Tuning an antibody Fv against a helicase loader/inhibitor

The starting design was a 237-residue antibody Fv set against a replicative helicase loader/inhibitor from Oscillospiraceae, possibly just one domain of it. Every structure and binding effect described here was computed rather than measured.

Target: MTRQEVKRFMAVIRAAYPSFYKDADPGTLRAATELWAKSLAPLSYADAGRALEVLLRQNPYPPTVADVWKAAQQVRSTLRLRRAPVFRLPEKGDEHGTEERH

Starting design: VH: QVQLVQSGGGVVQPRRSLRLSCAASGFTFSDHDMHWVRQAPGKGLEWVAVIMYNGNNKYYADSVKGRFTVSRDNSKNTLYLQMNSLRAEDTSVYYCARGDFTRGGIPTNPGAMDTWGQGTLVTVSS VL: QPVLTQPPSASGSPGQRVTISCSGSSSSIGIRAVNWYQQLPGTAPKLLIYSNDKRPSGVPDRFSGSKSGTSASLAISGLQSEDEAVYYCAALDLFLTISVVFGGGTKLTVL

Predicted starting complex, target first:
Amino acid sequence: MTRQEVKRFMAVIRAAYPSFYKDADPGTLRAATELWAKSLAPLSYADAGRALEVLLRQNPYPPTVADVWKAAQQVRSTLRLRRAPVFRLPEKGDEHGTEERH
Amino acid sequence: QVQLVQSGGGVVQPRRSLRLSCAASGFTFSDHDMHWVRQAPGKGLEWVAVIMYNGNNKYYADSVKGRFTVSRDNSKNTLYLQMNSLRAEDTSVYYCARGDFTRGGIPTNPGAMDTWGQGTLVTVSS
Amino acid sequence: QPVLTQPPSASGSPGQRVTISCSGSSSSIGIRAVNWYQQLPGTAPKLLIYSNDKRPSGVPDRFSGSKSGTSASLAISGLQSEDEAVYYCAALDLFLTISVVFGGGTKLTVL
Repeated sequence: MTRQEVKRFMAVIRAAYPSFYKDADPGTLRAATELWAKSLAPLSYADAGRALEVLLRQNPYPPTVADVWKAAQQVRSTLRLRRAPVFRLPEKGDEHGTEERH
Repeated sequence: QVQLVQSGGGVVQPRRSLRLSCAASGFTFSDHDMHWVRQAPGKGLEWVAVIMYNGNNKYYADSVKGRFTVSRDNSKNTLYLQMNSLRAEDTSVYYCARGDFTRGGIPTNPGAMDTWGQGTLVTVSS
Repeated sequence: QPVLTQPPSASGSPGQRVTISCSGSSSSIGIRAVNWYQQLPGTAPKLLIYSNDKRPSGVPDRFSGSKSGTSASLAISGLQSEDEAVYYCAALDLFLTISVVFGGGTKLTVL
């Protein structure tokens, strides 16, 4: 994923878990985005979206980077057997206003 | 009255195992995440583990990962800590603590521990 | 590992106001909501403040919390001898893993 794709991905996580981020410092959020972008660079935006769909159904806490990778591996194994339903992350045009101010 | 009553502590030798128990009463146990926190003699608090309300997700401090296992039995209102490969540095008072209400699976005050057990001393010495 | 830094000790006279600070040690670790615990000698910790500034039922309003950026503060006004305890800040860390981080504790002495 590109840095912009990671920003969109993390914004979905924050929207799904608002009680965990209600007082988050904008500088801390920006630093987290940079480190997640480094860690998730090899993962495609589509695969991240499928992984997140699984994680959001099962996980009362926001996923870690390790949770995303584990779920992405499970989704790839499932795709070899049949196509999974598509949960779509916001596209580039859908992200207006989601990350500008921190 | 909300209450957490602990048992299972004691003196054990290094590299041995011990299981701690925490019995809950006065609330719906299966609506809450549960934590373990320890305190070495004369030292501060160290978080050990959390287990989600339904038992499906577990998280550990790096200092115990791979050696300790948190579990719960919601039918018995009981939280457990299985401690394997014990070391001298594991010597502590171990507290269980009730996490926040997780109705629908998501806590409103994540990380808050509003009720604590009385503590159980574990001493690891040769 | 994330670290929350507290002064090791604090003191005040009865009736005075004392503050105890809690700061994050790394900008890569977000302090989300800060909780405060009071530990009286020989007892289990007790939740004193949650969600930065909220008091559980039964905690006197002379205890207050605040947060600004990656720093938090516990204030105790109208200091009483029964307030002599160790005070811990704590926060949830969600960055690389899910964990709870405690500060080192501040021993409050009432003079």

Numbering runs sequentially along each chain, not by an antibody scheme. Antibody residues carry VH or VL, and all others are the target's. The Fv sat mainly on two target stretches, Tyr17 to Asp23 and Asn59 to Thr64. CDR-H3 and CDR-L3 both met Phe20, while CDR-H1, CDR-H2 and CDR-L3 gathered around Tyr61. CDR-L2 hydrogen-bonded to Lys22 and Asp23, and VL Phe95 reached the helix bearing Leu35 and Trp36. This design was the first reference, the best so far, on which each mutation was made and judged.

In the opening round, VL Leu92→Arg produced a predicted loss in binding. The leucine, in CDR-L3, had rested against the target's Phe20 and Tyr61. Arginine gave no reliable pose, but a likely explanation was the cost of burying a long, charged side chain between those rings.

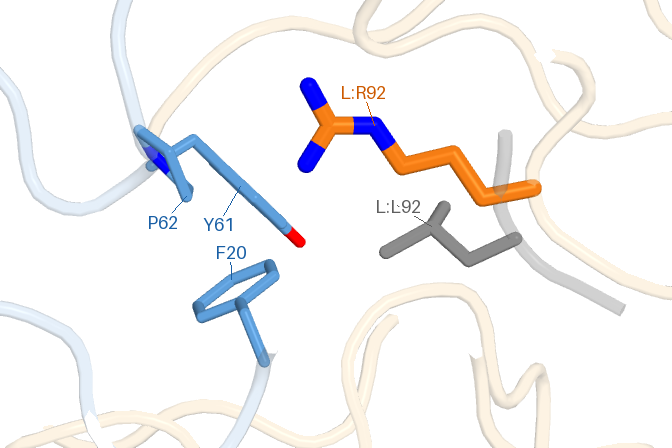
VL Leu92→Arg near the target's Phe20, Tyr61 and Pro62, with the old side chain gray, the new one orange and target residues blue. The close-ups each come from a single predicted structure, whose polar contacts are dashed; the description keeps to bonds found in a majority of the models.

Next came VL Leu94→Gly, which lowered predicted affinity relative to the reference. This CDR-L3 leucine had lain against Phe20 and Pro62. The mutant could not be placed with confidence; presumably, removing the side chain left that hydrophobic patch poorly filled.

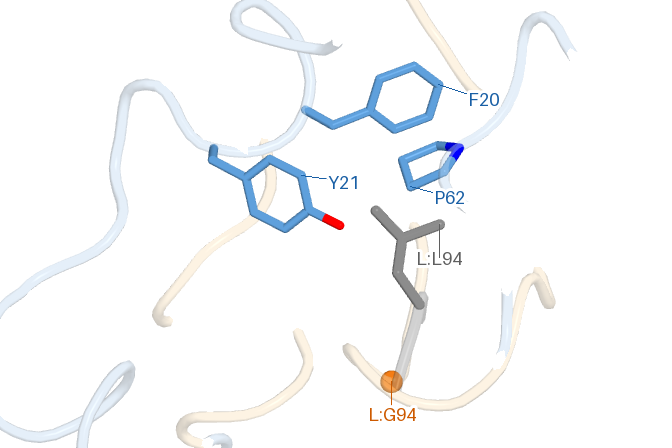
VL Leu94→Gly beside the target's Phe20, Tyr21 and Pro62.

The VL Ser26→Gly change increased predicted affinity and became the reference. Neither residue at this CDR-L1 position kept steady contact with the target. Elsewhere, though, VL Gly30 gained a backbone-to-backbone hydrogen bond with Asp25, and VL Lys67 settled against Asp23. Glycine's freedom may have let the loop seat itself better.

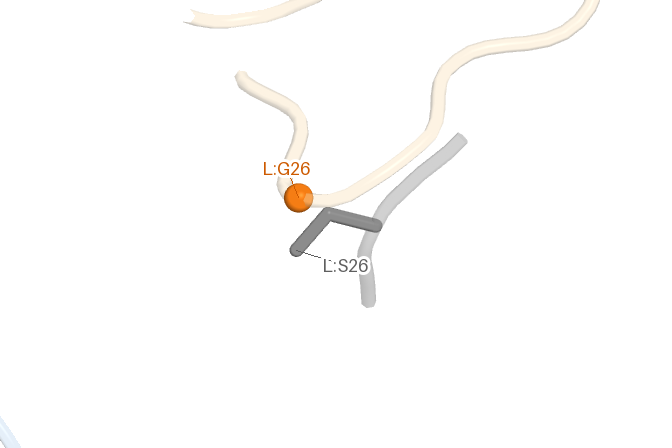
VL Ser26→Gly, with no target residue near enough to draw.

Where VL Asn52→Phe was made, modelled affinity fell sharply. The CDR-L2 asparagine had hydrogen-bonded to Asp23 and the backbone of Lys22. A phenyl ring can make neither bond and probably suited this polar loop badly, though there was no dependable pose to inspect.

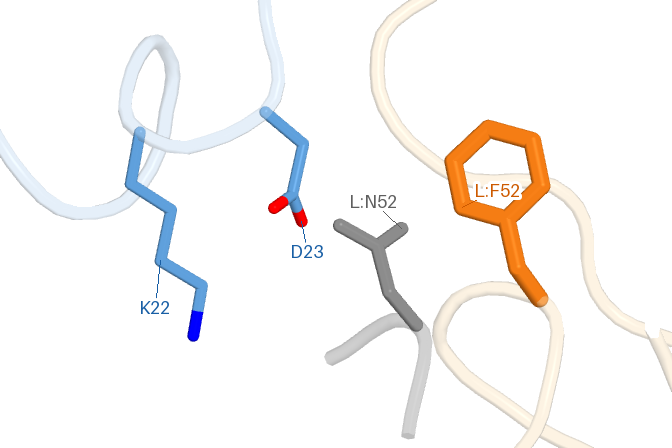
VL Asn52→Phe next to the target's Lys22 and Asp23.

Introducing VL Leu96→Glu kept predicted affinity about level, so the reference stood. The CDR-L3 leucine had hydrogen-bonded to Thr64 through its backbone, and the glutamate only grazed that residue. The side chain here seemed to matter little.

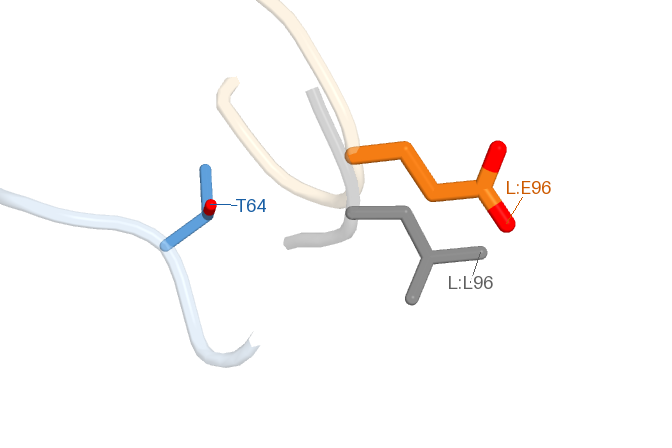
VL Leu96→Glu by the target's Thr64.

Per the model, VL Gly30→Glu probably lowered affinity a great deal. The glycine had been backbone-bonded to Asp25, and the mutant had no convincing pose. So close an approach may have left no room for a side chain, and an acid next to Asp25 could have added repulsion.

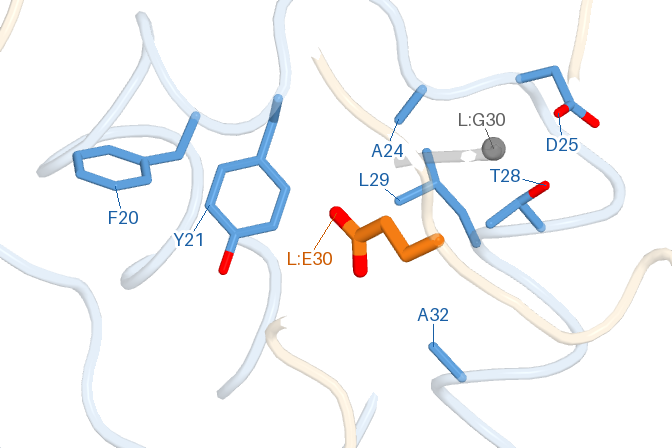
VL Gly30→Glu among the target's Tyr21, Ala24, Asp25, Thr28 and Leu29.

Introduced into the reference, VH Pro107→Phe produced a large predicted loss in binding. This CDR-H3 proline had nestled against Phe20 and Pro60 while its backbone hydrogen-bonded to Ser19. No trustworthy pose emerged. Phenylalanine was plausibly too bulky, and it also lacked proline's hold on the loop's shape.

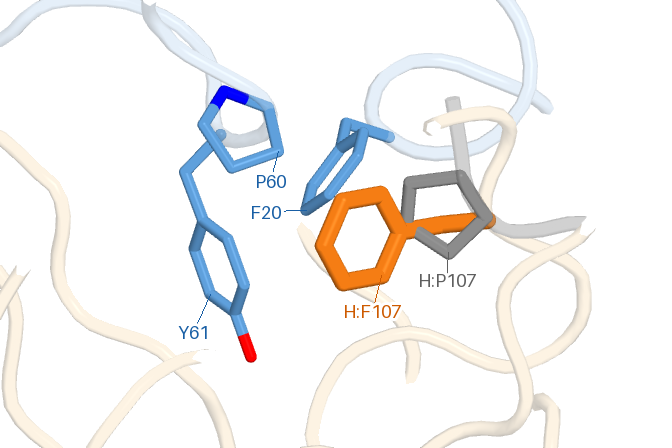
VH Pro107→Phe with the target's Phe20, Pro60 and Tyr61.

With VL Ile98→Leu, predicted affinity was much lower than the reference's. The CDR-L3 isoleucine had leaned on Tyr61, while the leucine version could not be placed reliably. Since the two are isomers, the result suggested that branching near the backbone mattered, beyond simply being hydrophobic.

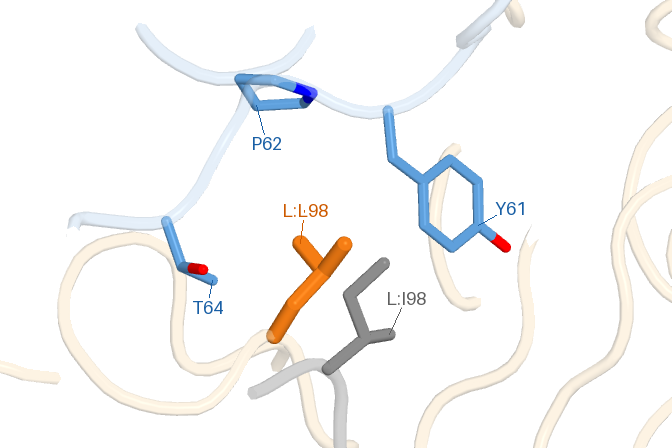
VL Ile98→Leu near the target's Tyr61, Pro62 and Thr64.

The VH Ile106→Lys change did not appreciably alter predicted affinity and was not kept. In CDR-H3, isoleucine had touched Tyr17, Phe20 and Pro60. Lysine retained Tyr17 and Pro60, exchanged Phe20 for Ala16, and hydrogen-bonded to the backbone of Leu56. Its carbon chain apparently stood in for some of the packing, and the new bond may have made up the rest.

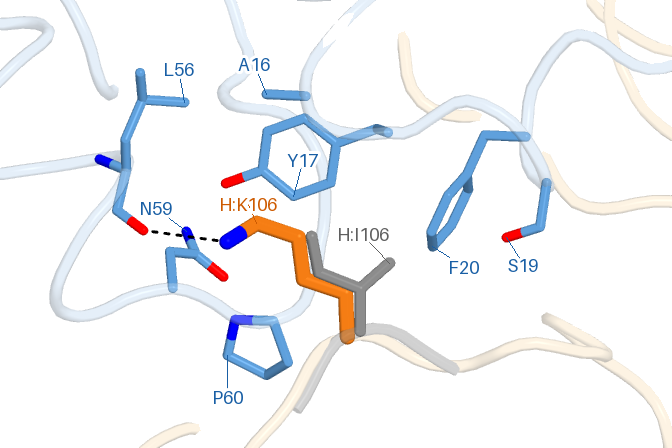
VH Ile106→Lys among the target's Ala16, Tyr17, Phe20, Leu56 and Pro60.

Where VL Gly30→Pro was made, computed affinity dropped steeply. The glycine's backbone bond to Asp25 was again at stake, and again no credible pose resulted. Proline restricts the backbone and has no amide hydrogen to donate. Together with glutamate, it pointed to a need for glycine's small size or flexibility.

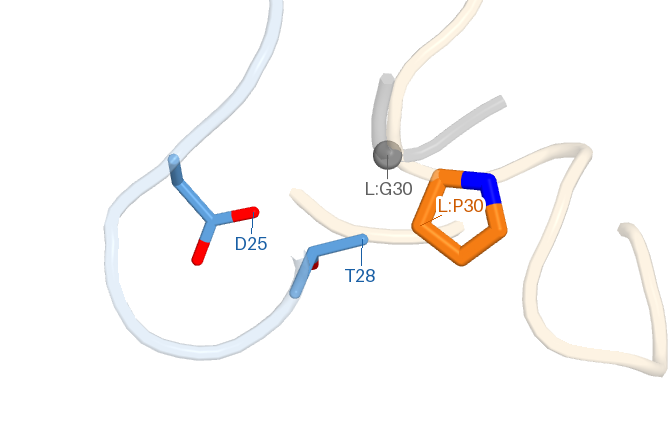
VL Gly30→Pro by the target's Asp25 and Thr28.

Introducing VL Leu94→Ile lowered predicted affinity. Isoleucine kept leucine's contacts with Phe20 and Pro62 and added Tyr21, but the pose shifted. VH gained contacts with Pro60, Tyr61 and Asp67, while VL Gly30 lost its bond to Asp25 and VL Ile31 left Tyr21 and Thr28. Taken with the glycine result, this suggested that leucine's particular shape filled the patch without displacing CDR-L1.

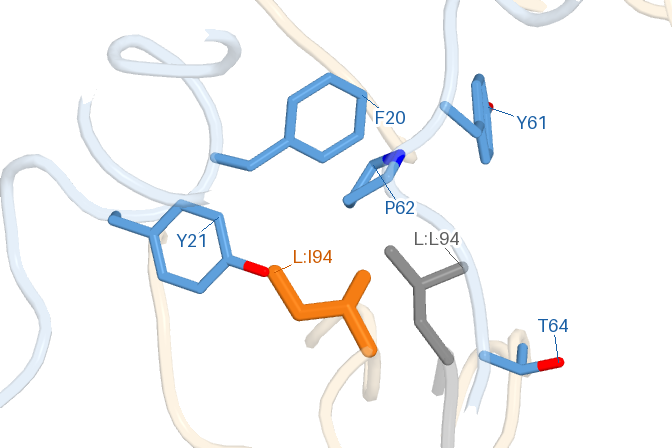
VL Leu94→Ile with the target's Phe20, Tyr21 and Pro62.

Per the model, VL Arg32→Gln probably boosted affinity, and it joined VL Gly26 in the new reference. The CDR-L1 arginine had hydrogen-bonded to the backbone of Phe20 and lain against Tyr21; glutamine kept only the bond. VH Asp100 now hydrogen-bonded to Tyr61, and both it and VH Thr102 packed against that ring. In exchange, VL Leu92 left Tyr61, and Lys22 lost a salt bridge to VL Asp53 and a backbone bond from VL Ser51. The shorter, neutral side chain may have let CDR-H3 close in on Tyr61.

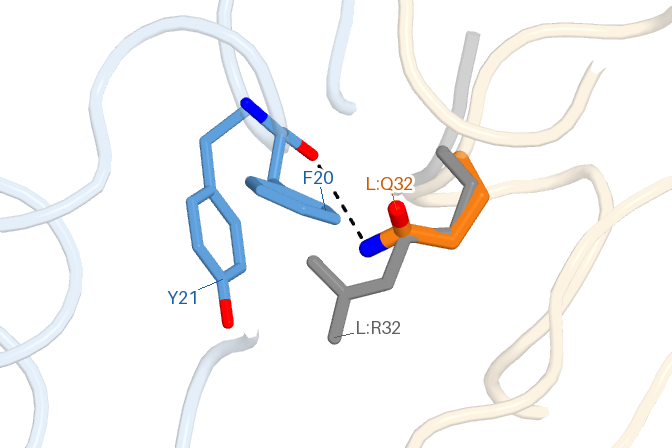
VL Arg32→Gln beside the target's Phe20 and Tyr21.

Introduced into that reference, VH Pro107→Gly produced a heavy loss in predicted binding. Proline had engaged Ser19, Phe20 and Pro60, whereas glycine held no lasting contact. VH Asp100 and VH Thr102 also came off Tyr61, although VL Leu92 returned to it. As with phenylalanine, losing the compact, rigid ring probably unsettled CDR-H3.

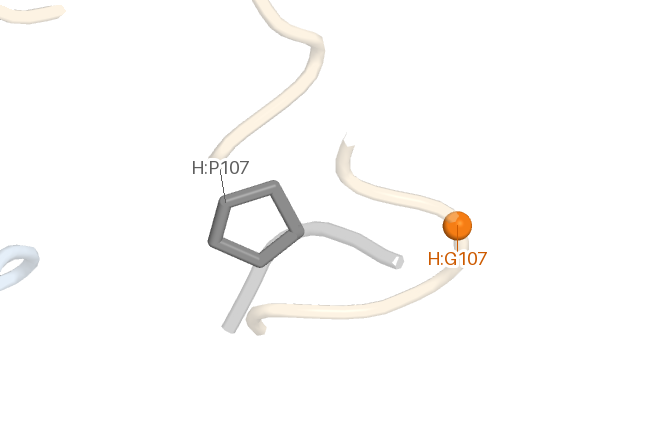
VH Pro107→Gly, with the old binder laid onto the new pose and no target residue near enough to draw.

For VL Ile31→Phe, modelled affinity was greatly lowered relative to the reference. The CDR-L1 isoleucine had fitted among Tyr21, Ala24, Thr28 and Leu29, and phenylalanine kept all but Tyr21. New contacts formed with Ala32, Asn59 and Pro60, but VH Asp100 and VH Thr102 lost Tyr61. The larger ring seemingly fitted this nook poorly and nudged the rest of the Fv.

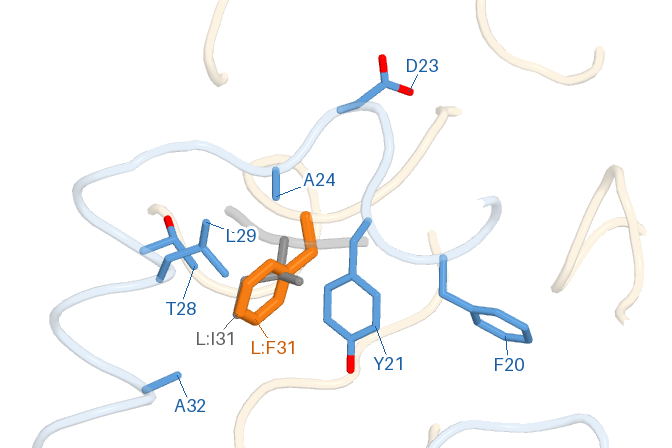
VL Ile31→Phe among the target's Tyr21, Ala24, Thr28 and Leu29.

The VL Ile98→Ser change decreased predicted affinity substantially. Serine gave up isoleucine's contact with Tyr61 and merely brushed Thr64. VH Pro107 picked up Tyr61 and VL Phe95 reached Ala32, but VH Asp100 and VH Thr102 again let go of Tyr61. Given the leucine result, this position appeared to need both isoleucine's bulk and its shape.

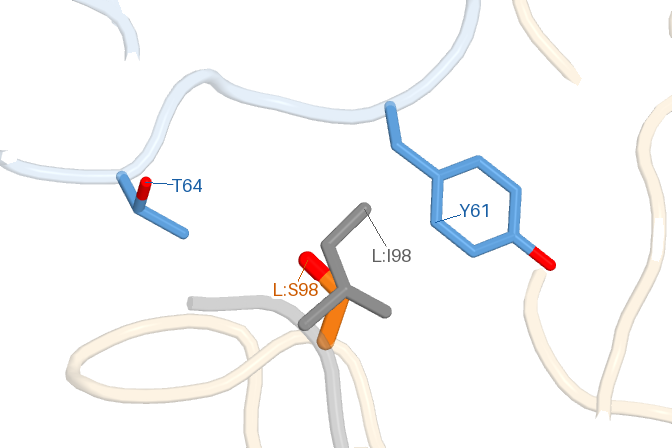
VL Ile98→Ser near the target's Tyr61 and Thr64.

Where VH Pro107→Ala was made, predicted affinity slipped. Alanine kept the backbone bond to Ser19 and the Phe20 contact, touched Tyr61, and met Pro60 through a backbone hydrogen bond instead of packing. VL Ser51 and VL Asp53 regained their lost links to Lys22, while VH Asp100 and VH Thr102 lost Tyr61. Alanine cost less than glycine or phenylalanine had in their rounds, consistent with a site that took a small side chain but preferred proline's rigidity.

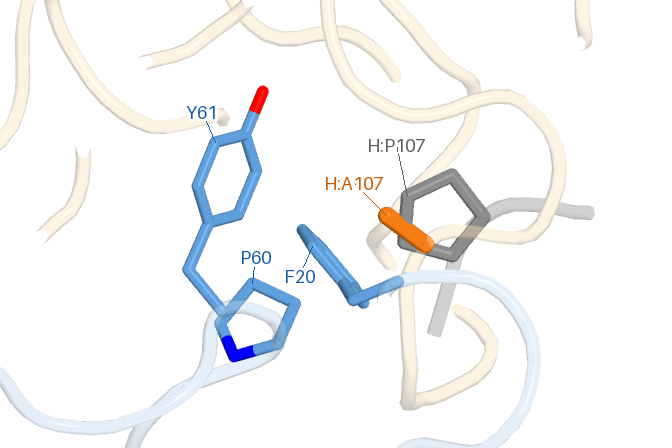
VH Pro107→Ala with the target's Phe20, Pro60 and Tyr61.

The best design overall carried VL Ser26→Gly and VL Arg32→Gln, both in CDR-L1. It was predicted to bind far better than the start, with moderate confidence in the modelled interface.

Final design: VH: QVQLVQSGGGVVQPRRSLRLSCAASGFTFSDHDMHWVRQAPGKGLEWVAVIMYNGNNKYYADSVKGRFTVSRDNSKNTLYLQMNSLRAEDTSVYYCARGDFTRGGIPTNPGAMDTWGQGTLVTVSS VL: QPVLTQPPSASGSPGQRVTISCSGSGSSIGIQAVNWYQQLPGTAPKLLIYSNDKRPSGVPDRFSGSKSGTSASLAISGLQSEDEAVYYCAALDLFLTISVVFGGGTKLTVL

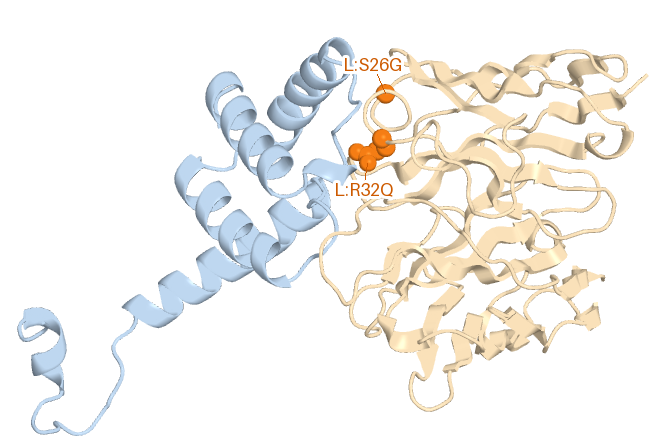
The whole final complex, with the target pale blue, the binder pale orange and side chains that differ from the start as orange spheres.

For this target, the predictions favored closely fitted nonpolar side chains around Phe20 and Pro60 to Pro62: leucine at VL 92 and VL 94, isoleucine at VL 98 and proline at VH 107. Tyr61 also took hydrogen bonds from VH Asp33 and VH Asp100, and every mutant that lost the VH Asp100 and VH Thr102 contacts was predicted to bind less well. Along Tyr21 to Leu29, the preferences were glycine at VL 30 for a backbone approach to Asp25, isoleucine at VL 31, and hydrogen-bonding amides at VL 32 and VL 52, helped indirectly by glycine at VL 26. Charge was tolerated at VL 96 and VH 106. The predictions argued against charge at VL 92 or VL 30, aromatic rings at VL 31, VL 52 or VH 107, trimming the packing side chains, and assuming that leucine and isoleucine are interchangeable.